An antibody Fv against a bacterial L-dopachrome isomerase

The starting design is an antibody Fv whose heavy chain (HC) and light chain (LC) sit across a mostly helical face of a bacterial L-dopachrome isomerase. All structures here are modeled, and every effect on binding is a prediction drawn from them, with nothing measured.

Target sequence: MPYVHIQTNATVSEQARERLLAQASRIAAETIGKPESYVMVGLSQAAMRMGGKSGPAAFCDVRSIGGLGAKVNAALSEKLCGLLEETLAVPADRVFLTFTEVAADRWGWNRGTFG

Starting design: VH: EVQLVESGGGLVQPGGSLRLSCAASGYTFSVYTIHWVRQAPGKGLEWIGGIFALNGNTIFSPKFKGRFTISADTSKNTAYLQMNSLRAEDTAVYYCARYSVISGFDYWGQGTLVTVSS VL: DIQMTQSPSSLSASVGDRVTITCRASSSVSDSWLHWYQQKPGKAPKLLIYSADTLKSGVPSRFSGSRSGTDFTLTISSLQPEDFATYYCQQGYSGFTFGQGTKVEIK

Structure prediction before any mutation:
Amino acid sequence: MPYVHIQTNATVSEQARERLLAQASRIAAETIGKPESYVMVGLSQAAMRMGGKSGPAAFCDVRSIGGLGAKVNAALSEKLCGLLEETLAVPADRVFLTFTEVAADRWGWNRGTFG
Amino acid sequence: EVQLVESGGGLVQPGGSLRLSCAASGYTFSVYTIHWVRQAPGKGLEWIGGIFALNGNTIFSPKFKGRFTISADTSKNTAYLQMNSLRAEDTAVYYCARYSVISGFDYWGQGTLVTVSS
Amino acid sequence: DIQMTQSPSSLSASVGDRVTITCRASSSVSDSWLHWYQQKPGKAPKLLIYSADTLKSGVPSRFSGSRSGTDFTLTISSLQPEDFATYYCQQGYSGFTFGQGTKVEIK
């Protein structure tokens, strides 16, 4: 069960939002190696500063029940940065990402957990 | 520069086998999927299948599943198409192409001709 | 499986003409997964437009893509001699499916 949360201060048009959500979902499924039906992506607007400076930035919080090894995380970083640059003009050096594996009994769905 | 170079095409008898190679350069090979697409003489493009080299996962068009296999060697930055039990209708130019979730098949090789002739 | 039906299968036009090629999906495909390719005789296909309407870098601005309902459209606003080619749409939402192609002939 992957979840990708993208926060950005960049302007997001309706078309860019749809593209970003759809393509981030496919990137997560393909790269982590899980069915896309198990993937959720969220996007939120936030006031942001990075390195003490204003300007376009983004933060990607990636969570999954397993599958977040070093090679996968590097590939996710490359693809998600590319997507943000393409869709929102956020430079890759103004994107931070975190990768968190979550135990199955700590992931709720449908009034239960996967534990 | 992203480059894809196919090799291994040629003349083969019906019922024979052939392995095509796709040598990739100019990008991190394990990050993107590599796909095979063929084109019979005078016909359109036909997707065969692809591979994600990082984990070895493959995806196939239902038409080709079982007859063709796809593999990758990350130490050589090379993908392979193994074709078995070849028939005359498999005569085509075979392309490899890199797939990007963002932009589709953004880089293609030059193609390699496979002729299956009795 | 999503089928892509292109129309017309071929056309003949003069330099300077406006050319329109339509690709219809058998079921809903969002813009993100619809791409257009150009293939000249004896050459590999080349990405022209991705995500329905975004030009690949280096593609002339006379090319444009759009969507109306289930129909995706490639437009060449003023046909040039170098635009003689076959054009393919392709969906990547569910598997990968190409349209059958549209051959554009210039006189």

Numbering runs sequentially along each chain, without an antibody numbering scheme. Binder residues are marked HC or LC, and unmarked residues belong to the target.

In CDR-H3, HC Val101 lies against Gln23, Arg26 and Ile27, while HC Ile102 rests on Gly82, Leu83 and Glu86. HC Val31 covers Ala75, Glu78 and Lys79, and HC Thr33, Phe52 and Leu54 meet Glu30, Thr31 and the Lys71–Val72 patch, respectively. LC Trp33 lies over Ala22, Gln23 and Arg26, with CDR-L2 reaching Gln15, Arg19 and Glu86. Each design is compared with the reference, the best design so far, which is initially the starting one.

1. What happens on changing HC leucine 54 to serine and HC valine 101 to tyrosine? The design is predicted to bind much more weakly, and no reliable pose emerges. Serine offers little to replace leucine's contact with Lys71 and Val72 in CDR-H2, while tyrosine may be too bulky for valine's place among Gln23, Arg26 and Ile27. Either could be responsible.

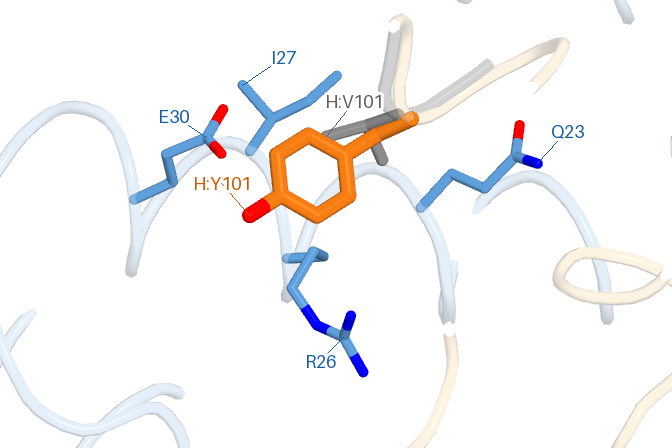
HC valine 101 to tyrosine, overlaid on the reference pose near Gln23, Arg26, Ile27 and Glu30, with the old side chain gray, the new one orange and target residues blue. In every panel, a dashed line is a polar contact in that particular model; the text goes by what most predictions agree on, which may be fewer bonds.

2. How does the Fv respond to HC phenylalanine 52 to lysine with HC isoleucine 102 to leucine? Predicted binding is far weaker. The model cannot place this design with confidence, so any explanation rests on the old contacts. Lysine brings a charge where phenylalanine lies against Thr31, and leucine branches differently from isoleucine, perhaps spoiling the fit on Gly82, Leu83 and Glu86.

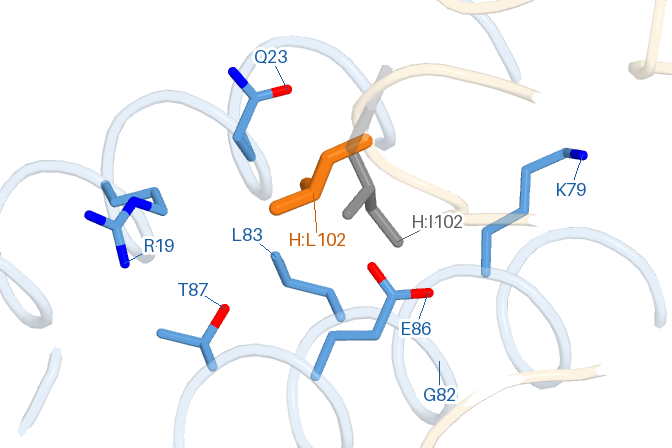
HC isoleucine 102 to leucine, with nearby target residues including Gly82, Leu83 and Glu86.

3. What about HC valine 101 to asparagine together with HC isoleucine 102 to glutamate? This pair is expected to reduce affinity sharply, and the pose becomes uncertain. Neighboring hydrophobic residues in CDR-H3 both turn polar, which probably suits Ile27 and Leu83 poorly. The glutamate could also be repelled by Glu86.

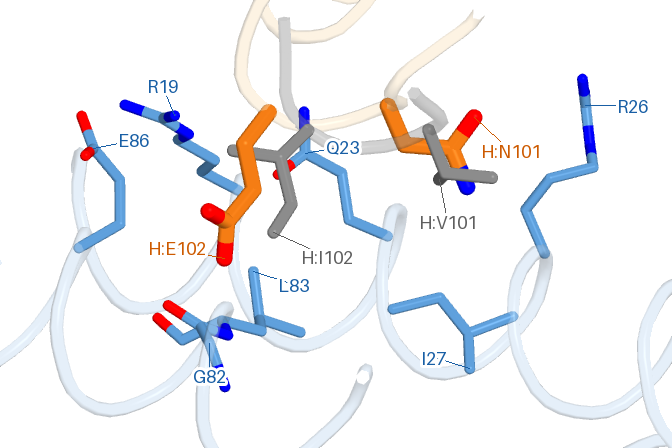
HC valine 101 to asparagine and isoleucine 102 to glutamate, overlaid on the reference pose near Gln23, Ile27, Leu83 and Glu86.

4. Where do HC leucine 54 to glutamine and LC tryptophan 33 to methionine lead? They are predicted to impair binding severely, leaving no dependable model of the complex. LC Trp33, a framework residue, spreads a flat ring over Ala22, Gln23 and Arg26, which flexible methionine may not imitate. Glutamine meanwhile puts a polar group beside Val72.

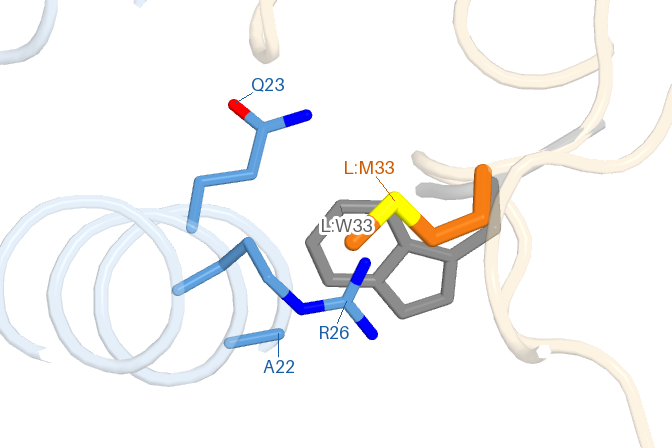
LC tryptophan 33 to methionine, overlaid on the reference pose beside Ala22, Gln23 and Arg26.

5. What is the effect of HC asparagine 57 to aspartate plus HC valine 101 to alanine? The design is predicted to bind far more weakly, and its placement is unresolved. HC Asn57 only grazes Gly33, a target loop residue. Lost packing on Gln23, Arg26 and Ile27 from the smaller alanine therefore seems the likelier cause, though the added charge may contribute.

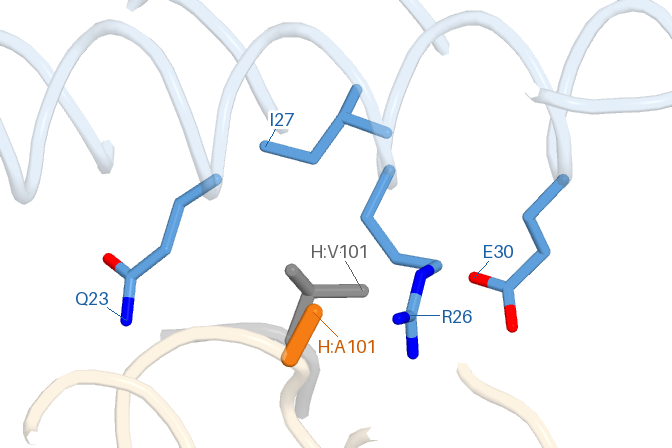
HC valine 101 to alanine, overlaid on the reference pose near Gln23, Arg26, Ile27 and Glu30.

6. How do HC threonine 28 to serine and LC tryptophan 33 to serine fare? Predicted binding is much weaker, with no trustworthy pose. The first mutation is a mild change to a CDR-H1 residue that just brushes Glu78. The second removes the whole ring covering Ala22, Gln23 and Arg26, making it the more plausible culprit.

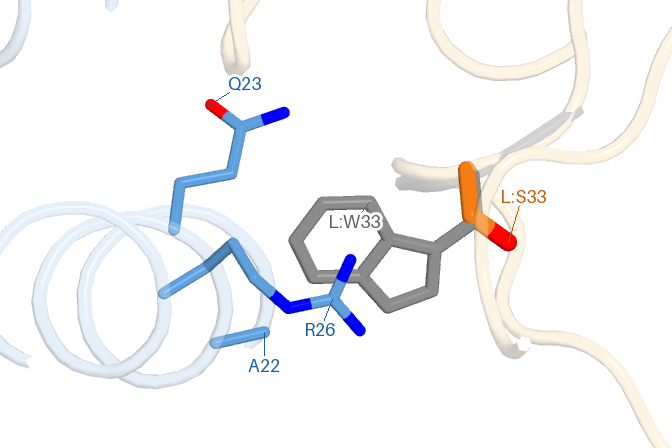
LC tryptophan 33 to serine, overlaid on the reference pose with Ala22, Gln23 and Arg26.

7. What follows from HC threonine 33 to glutamate and LC tyrosine 93 to alanine? A large reduction in affinity is expected, and the model finds no settled orientation. HC Thr33 lies against Glu30, so glutamate would bring like charges together. LC Tyr93, in CDR-L3, hydrogen bonds to Arg26 through its backbone, something alanine could in principle still do.

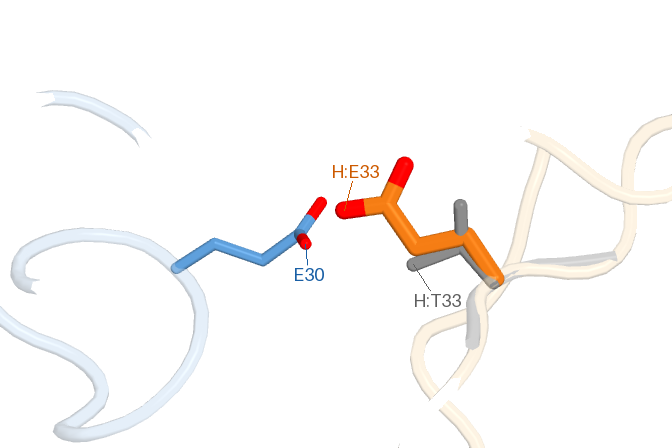
HC threonine 33 to glutamate, overlaid on the reference pose next to Glu30.

8. Does pairing HC threonine 28 to lysine with HC valine 101 to isoleucine change much? It is predicted to impair binding greatly, and the pose is unreliable. Lysine might seem a match for nearby Glu78, and isoleucine is only one carbon larger than valine, so the contacts give no clear explanation. The space against Gln23, Arg26 and Ile27 may simply be snug.

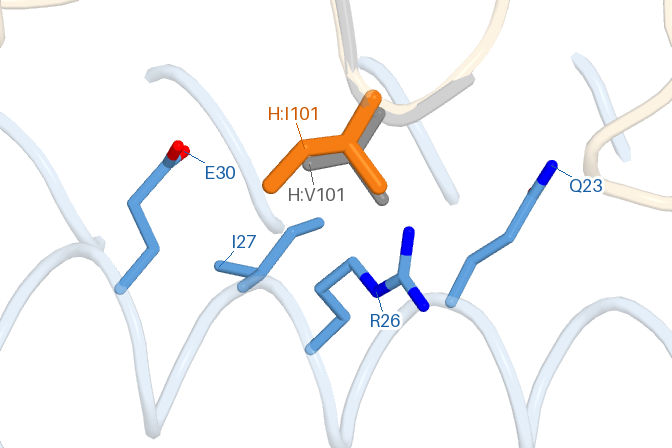
HC valine 101 to isoleucine, shown with Gln23, Arg26, Ile27 and Glu30.

9. What comes of HC leucine 54 to isoleucine and LC tyrosine 50 to glycine? This design is predicted to bind much more weakly. Isoleucine still rests on Lys71 and Val72, as leucine does. Glycine, however, makes no consistent target contact, whereas tyrosine both lies against Glu86 and hydrogen bonds to it. That loss in CDR-L2 probably accounts for much of the drop.

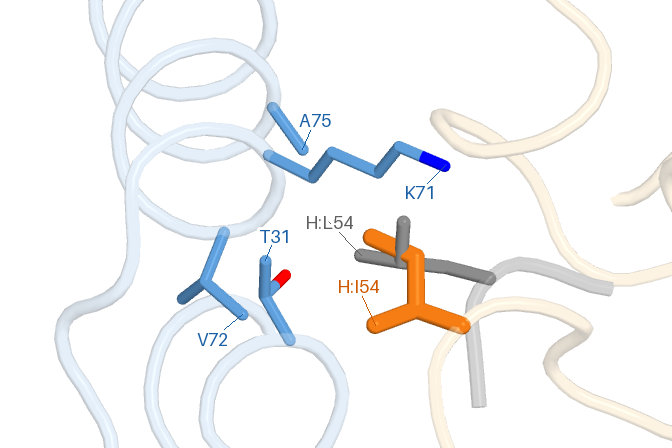
HC leucine 54 to isoleucine, shown with Thr31, Lys71, Val72 and Ala75.

10. How does CDR-L2 take LC tyrosine 50 to tryptophan and LC aspartate 53 to leucine? Predicted binding is weaker. Tryptophan leans on Arg19 and gives up tyrosine's hydrogen bond and packing with Glu86. Leucine loses aspartate's hydrogen bond to Gln15 and scarcely reaches it, and LC Ser32 stops packing against Gln23. Greasier side chains appear a poor trade for hydrogen bonds on this polar patch.

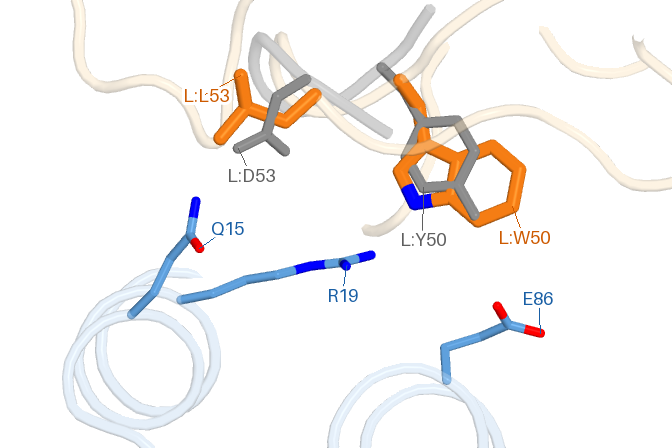
LC tyrosine 50 to tryptophan and aspartate 53 to leucine, shown with Gln15, Arg19 and Glu86.

11. And LC serine 51 to glutamate with LC threonine 54 to glutamine? These mutations are expected to reduce affinity greatly, and no credible pose results. In the reference, LC Ser51 sits against Arg19, while LC Thr54 lightly touches Arg19 and Glu86. Glutamate could pair with arginine, but the longer side chains may lack room here.

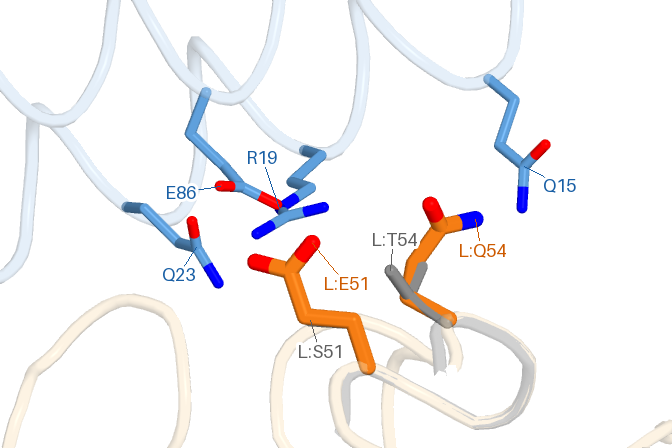
LC serine 51 to glutamate and threonine 54 to glutamine, overlaid on the reference pose near Gln15, Arg19, Gln23 and Glu86.

12. What do HC phenylalanine 52 to leucine and LC tyrosine 93 to alanine do together? Predicted binding is essentially unchanged, and the reference stays. Leucine contacts Glu30 where phenylalanine meets Thr31, and HC Val31 loses its packing on Glu78. Alanine keeps the backbone hydrogen bond to Arg26. Neither ring seems essential, which points to the glutamate at HC 33 as the likelier problem in design 7.

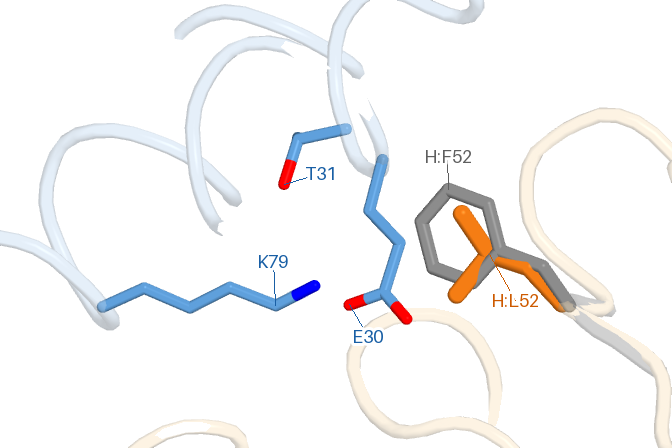
HC phenylalanine 52 to leucine, shown with Glu30, Thr31 and Lys79.

13. What if HC valine 101 to phenylalanine accompanies LC serine 32 to threonine? The pair is predicted to impair binding heavily, leaving the complex poorly defined. Both original residues lie against Gln23 and hydrogen bond to it through their backbones. Enlarging them may crowd that glutamine and push the loops away.

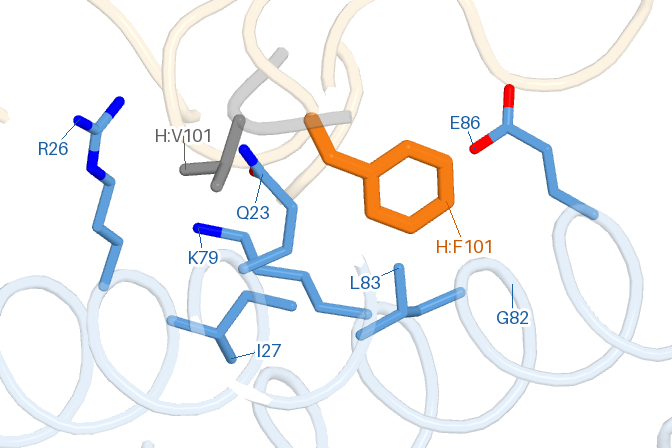
HC valine 101 to phenylalanine, with surrounding target residues including Gln23, Arg26, Ile27 and Leu83.

14. How do HC phenylalanine 52 to asparagine and LC serine 30 to aspartate compare with the reference? The design is predicted to bind more tightly and becomes the new reference, so both mutations carry forward. Asparagine hydrogen bonds to the backbone of Glu30, and HC Leu54 takes over the packing on Thr31. LC 30 has no persistent target contact before or after. The asparagine is thus the likelier source of the gain, though it is not tested alone.

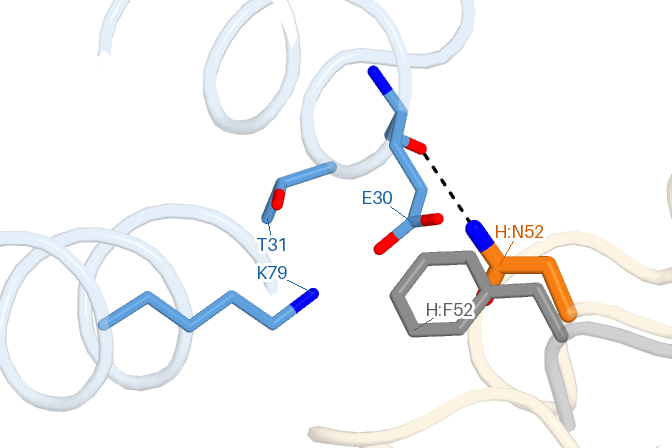
HC phenylalanine 52 to asparagine, shown with Glu30, Thr31 and Lys79.

15. What is the result of LC tryptophan 33 to phenylalanine and LC glycine 92 to serine? They are expected to enhance affinity, and both are kept in a new reference. Phenylalanine preserves the packing on Ala22, Gln23 and Arg26, and serine preserves the backbone hydrogen bond to Arg26. In CDR-H3, backbone bonding to Gln23 shifts from HC Val101 to HC Ile102. Such similar contacts do not explain the gain, although a smaller ring may fit better and serine may stiffen CDR-L3.

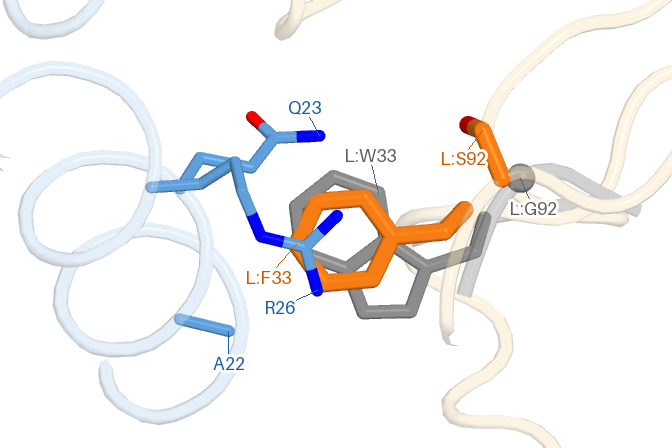
LC tryptophan 33 to phenylalanine and glycine 92 to serine, shown with Ala22, Gln23 and Arg26.

16. What happens with LC serine 32 to glutamine and LC tyrosine 93 to asparagine? Predicted binding is weaker than for the reference. Glutamine keeps serine's contacts with Gln23, reaches Arg19 and Ala22, and hydrogen bonds to the backbone of Glu18. Asparagine retains the backbone bond to Arg26, and HC Val101 regains its bond to Gln23. However, LC Ser51 loses its packing on Arg19, so the longer glutamine may be displacing a useful contact.

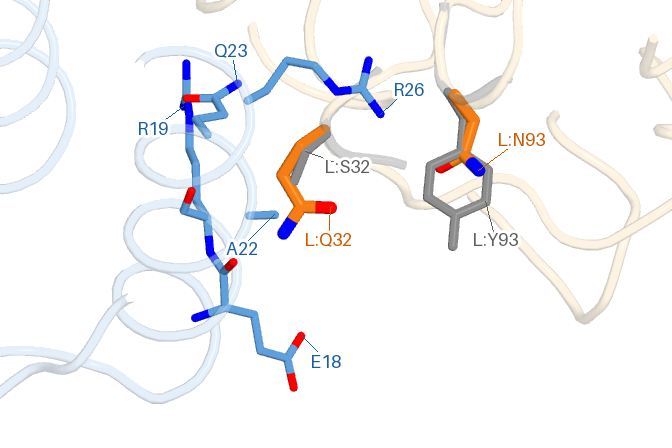
LC serine 32 to glutamine and tyrosine 93 to asparagine, shown with Glu18, Arg19, Ala22, Gln23 and Arg26.

17. How does the Fv handle HC tyrosine 99 to phenylalanine with HC valine 101 to alanine? It is predicted to bind far more weakly, without a convincing pose. HC Tyr99 makes only marginal contact with Glu30 and loses just a hydroxyl. Alanine, as in design 5, probably leaves a gap against Gln23, Arg26 and Ile27.

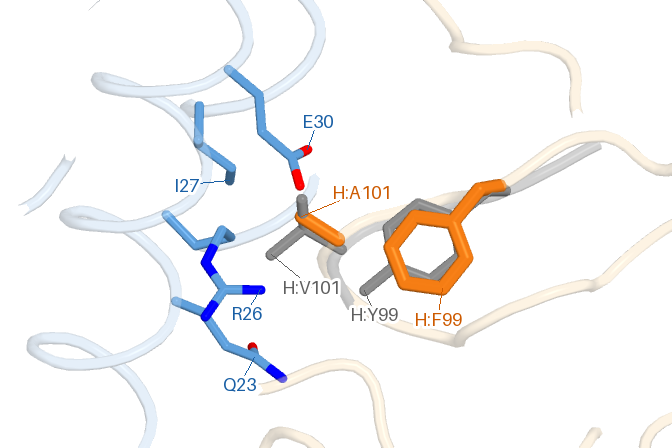
HC valine 101 to alanine and tyrosine 99 to phenylalanine, shown with Gln23, Arg26, Ile27 and Glu30.

The best overall is design 15, which has a confidently modeled interface and is predicted to bind more tightly than the start. It carries HC phenylalanine 52 to asparagine, LC serine 30 to aspartate, LC tryptophan 33 to phenylalanine and LC glycine 92 to serine. Its model also shows LC Asp31 and LC Asp53 forming salt bridges with Arg19, and LC Ser51 hydrogen bonding to Arg19 and Gln23.

Final design: VH: EVQLVESGGGLVQPGGSLRLSCAASGYTFSVYTIHWVRQAPGKGLEWIGGINALNGNTIFSPKFKGRFTISADTSKNTAYLQMNSLRAEDTAVYYCARYSVISGFDYWGQGTLVTVSS VL: DIQMTQSPSSLSASVGDRVTITCRASSSVDDSFLHWYQQKPGKAPKLLIYSADTLKSGVPSRFSGSRSGTDFTLTISSLQPEDFATYYCQQSYSGFTFGQGTKVEIK

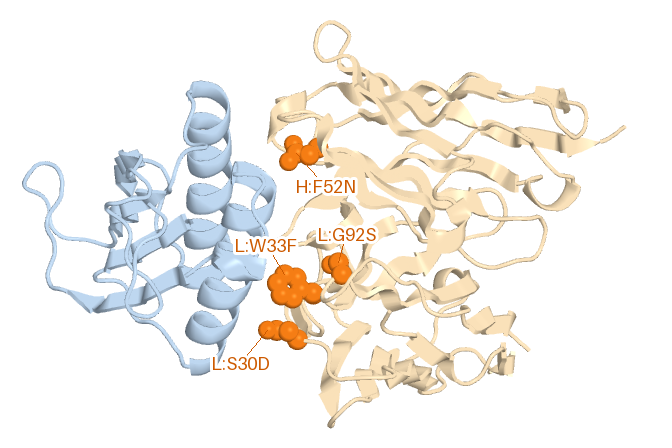
The whole final complex, with the target pale blue, the binder pale orange and side chains that differ from the start as orange spheres.

What does this target want from a binder? Since every mutation comes paired with another, preferences at single positions are inferences. The predictions favor a compact hydrophobic center, with valine at HC 101 against Gln23, Arg26 and Ile27, and isoleucine at HC 102 against Gly82, Leu83 and Glu86. Beside it, they favor an aromatic ring at LC 33, with phenylalanine in the best design. HC Val31 on Ala75, Glu78 and Lys79 and HC Leu54 on Thr31, Lys71 and Val72 extend the packing.

Around that center, the predictions favor well-placed polar groups: asparagine at HC 52 for the Glu30 backbone, tyrosine at LC 50 for Glu86, serines at LC 32 and 51 near Gln23, and aspartates at LC 31 and 53 for Arg19. LC 92 and 93 hold Arg26 through the backbone and seem to allow more variety. The predictions argue against making HC 101 larger, smaller or polar, removing the ring at LC 33, placing acidic side chains against Glu30 or Glu86, and lengthening the small residues near Arg19 and Gln23.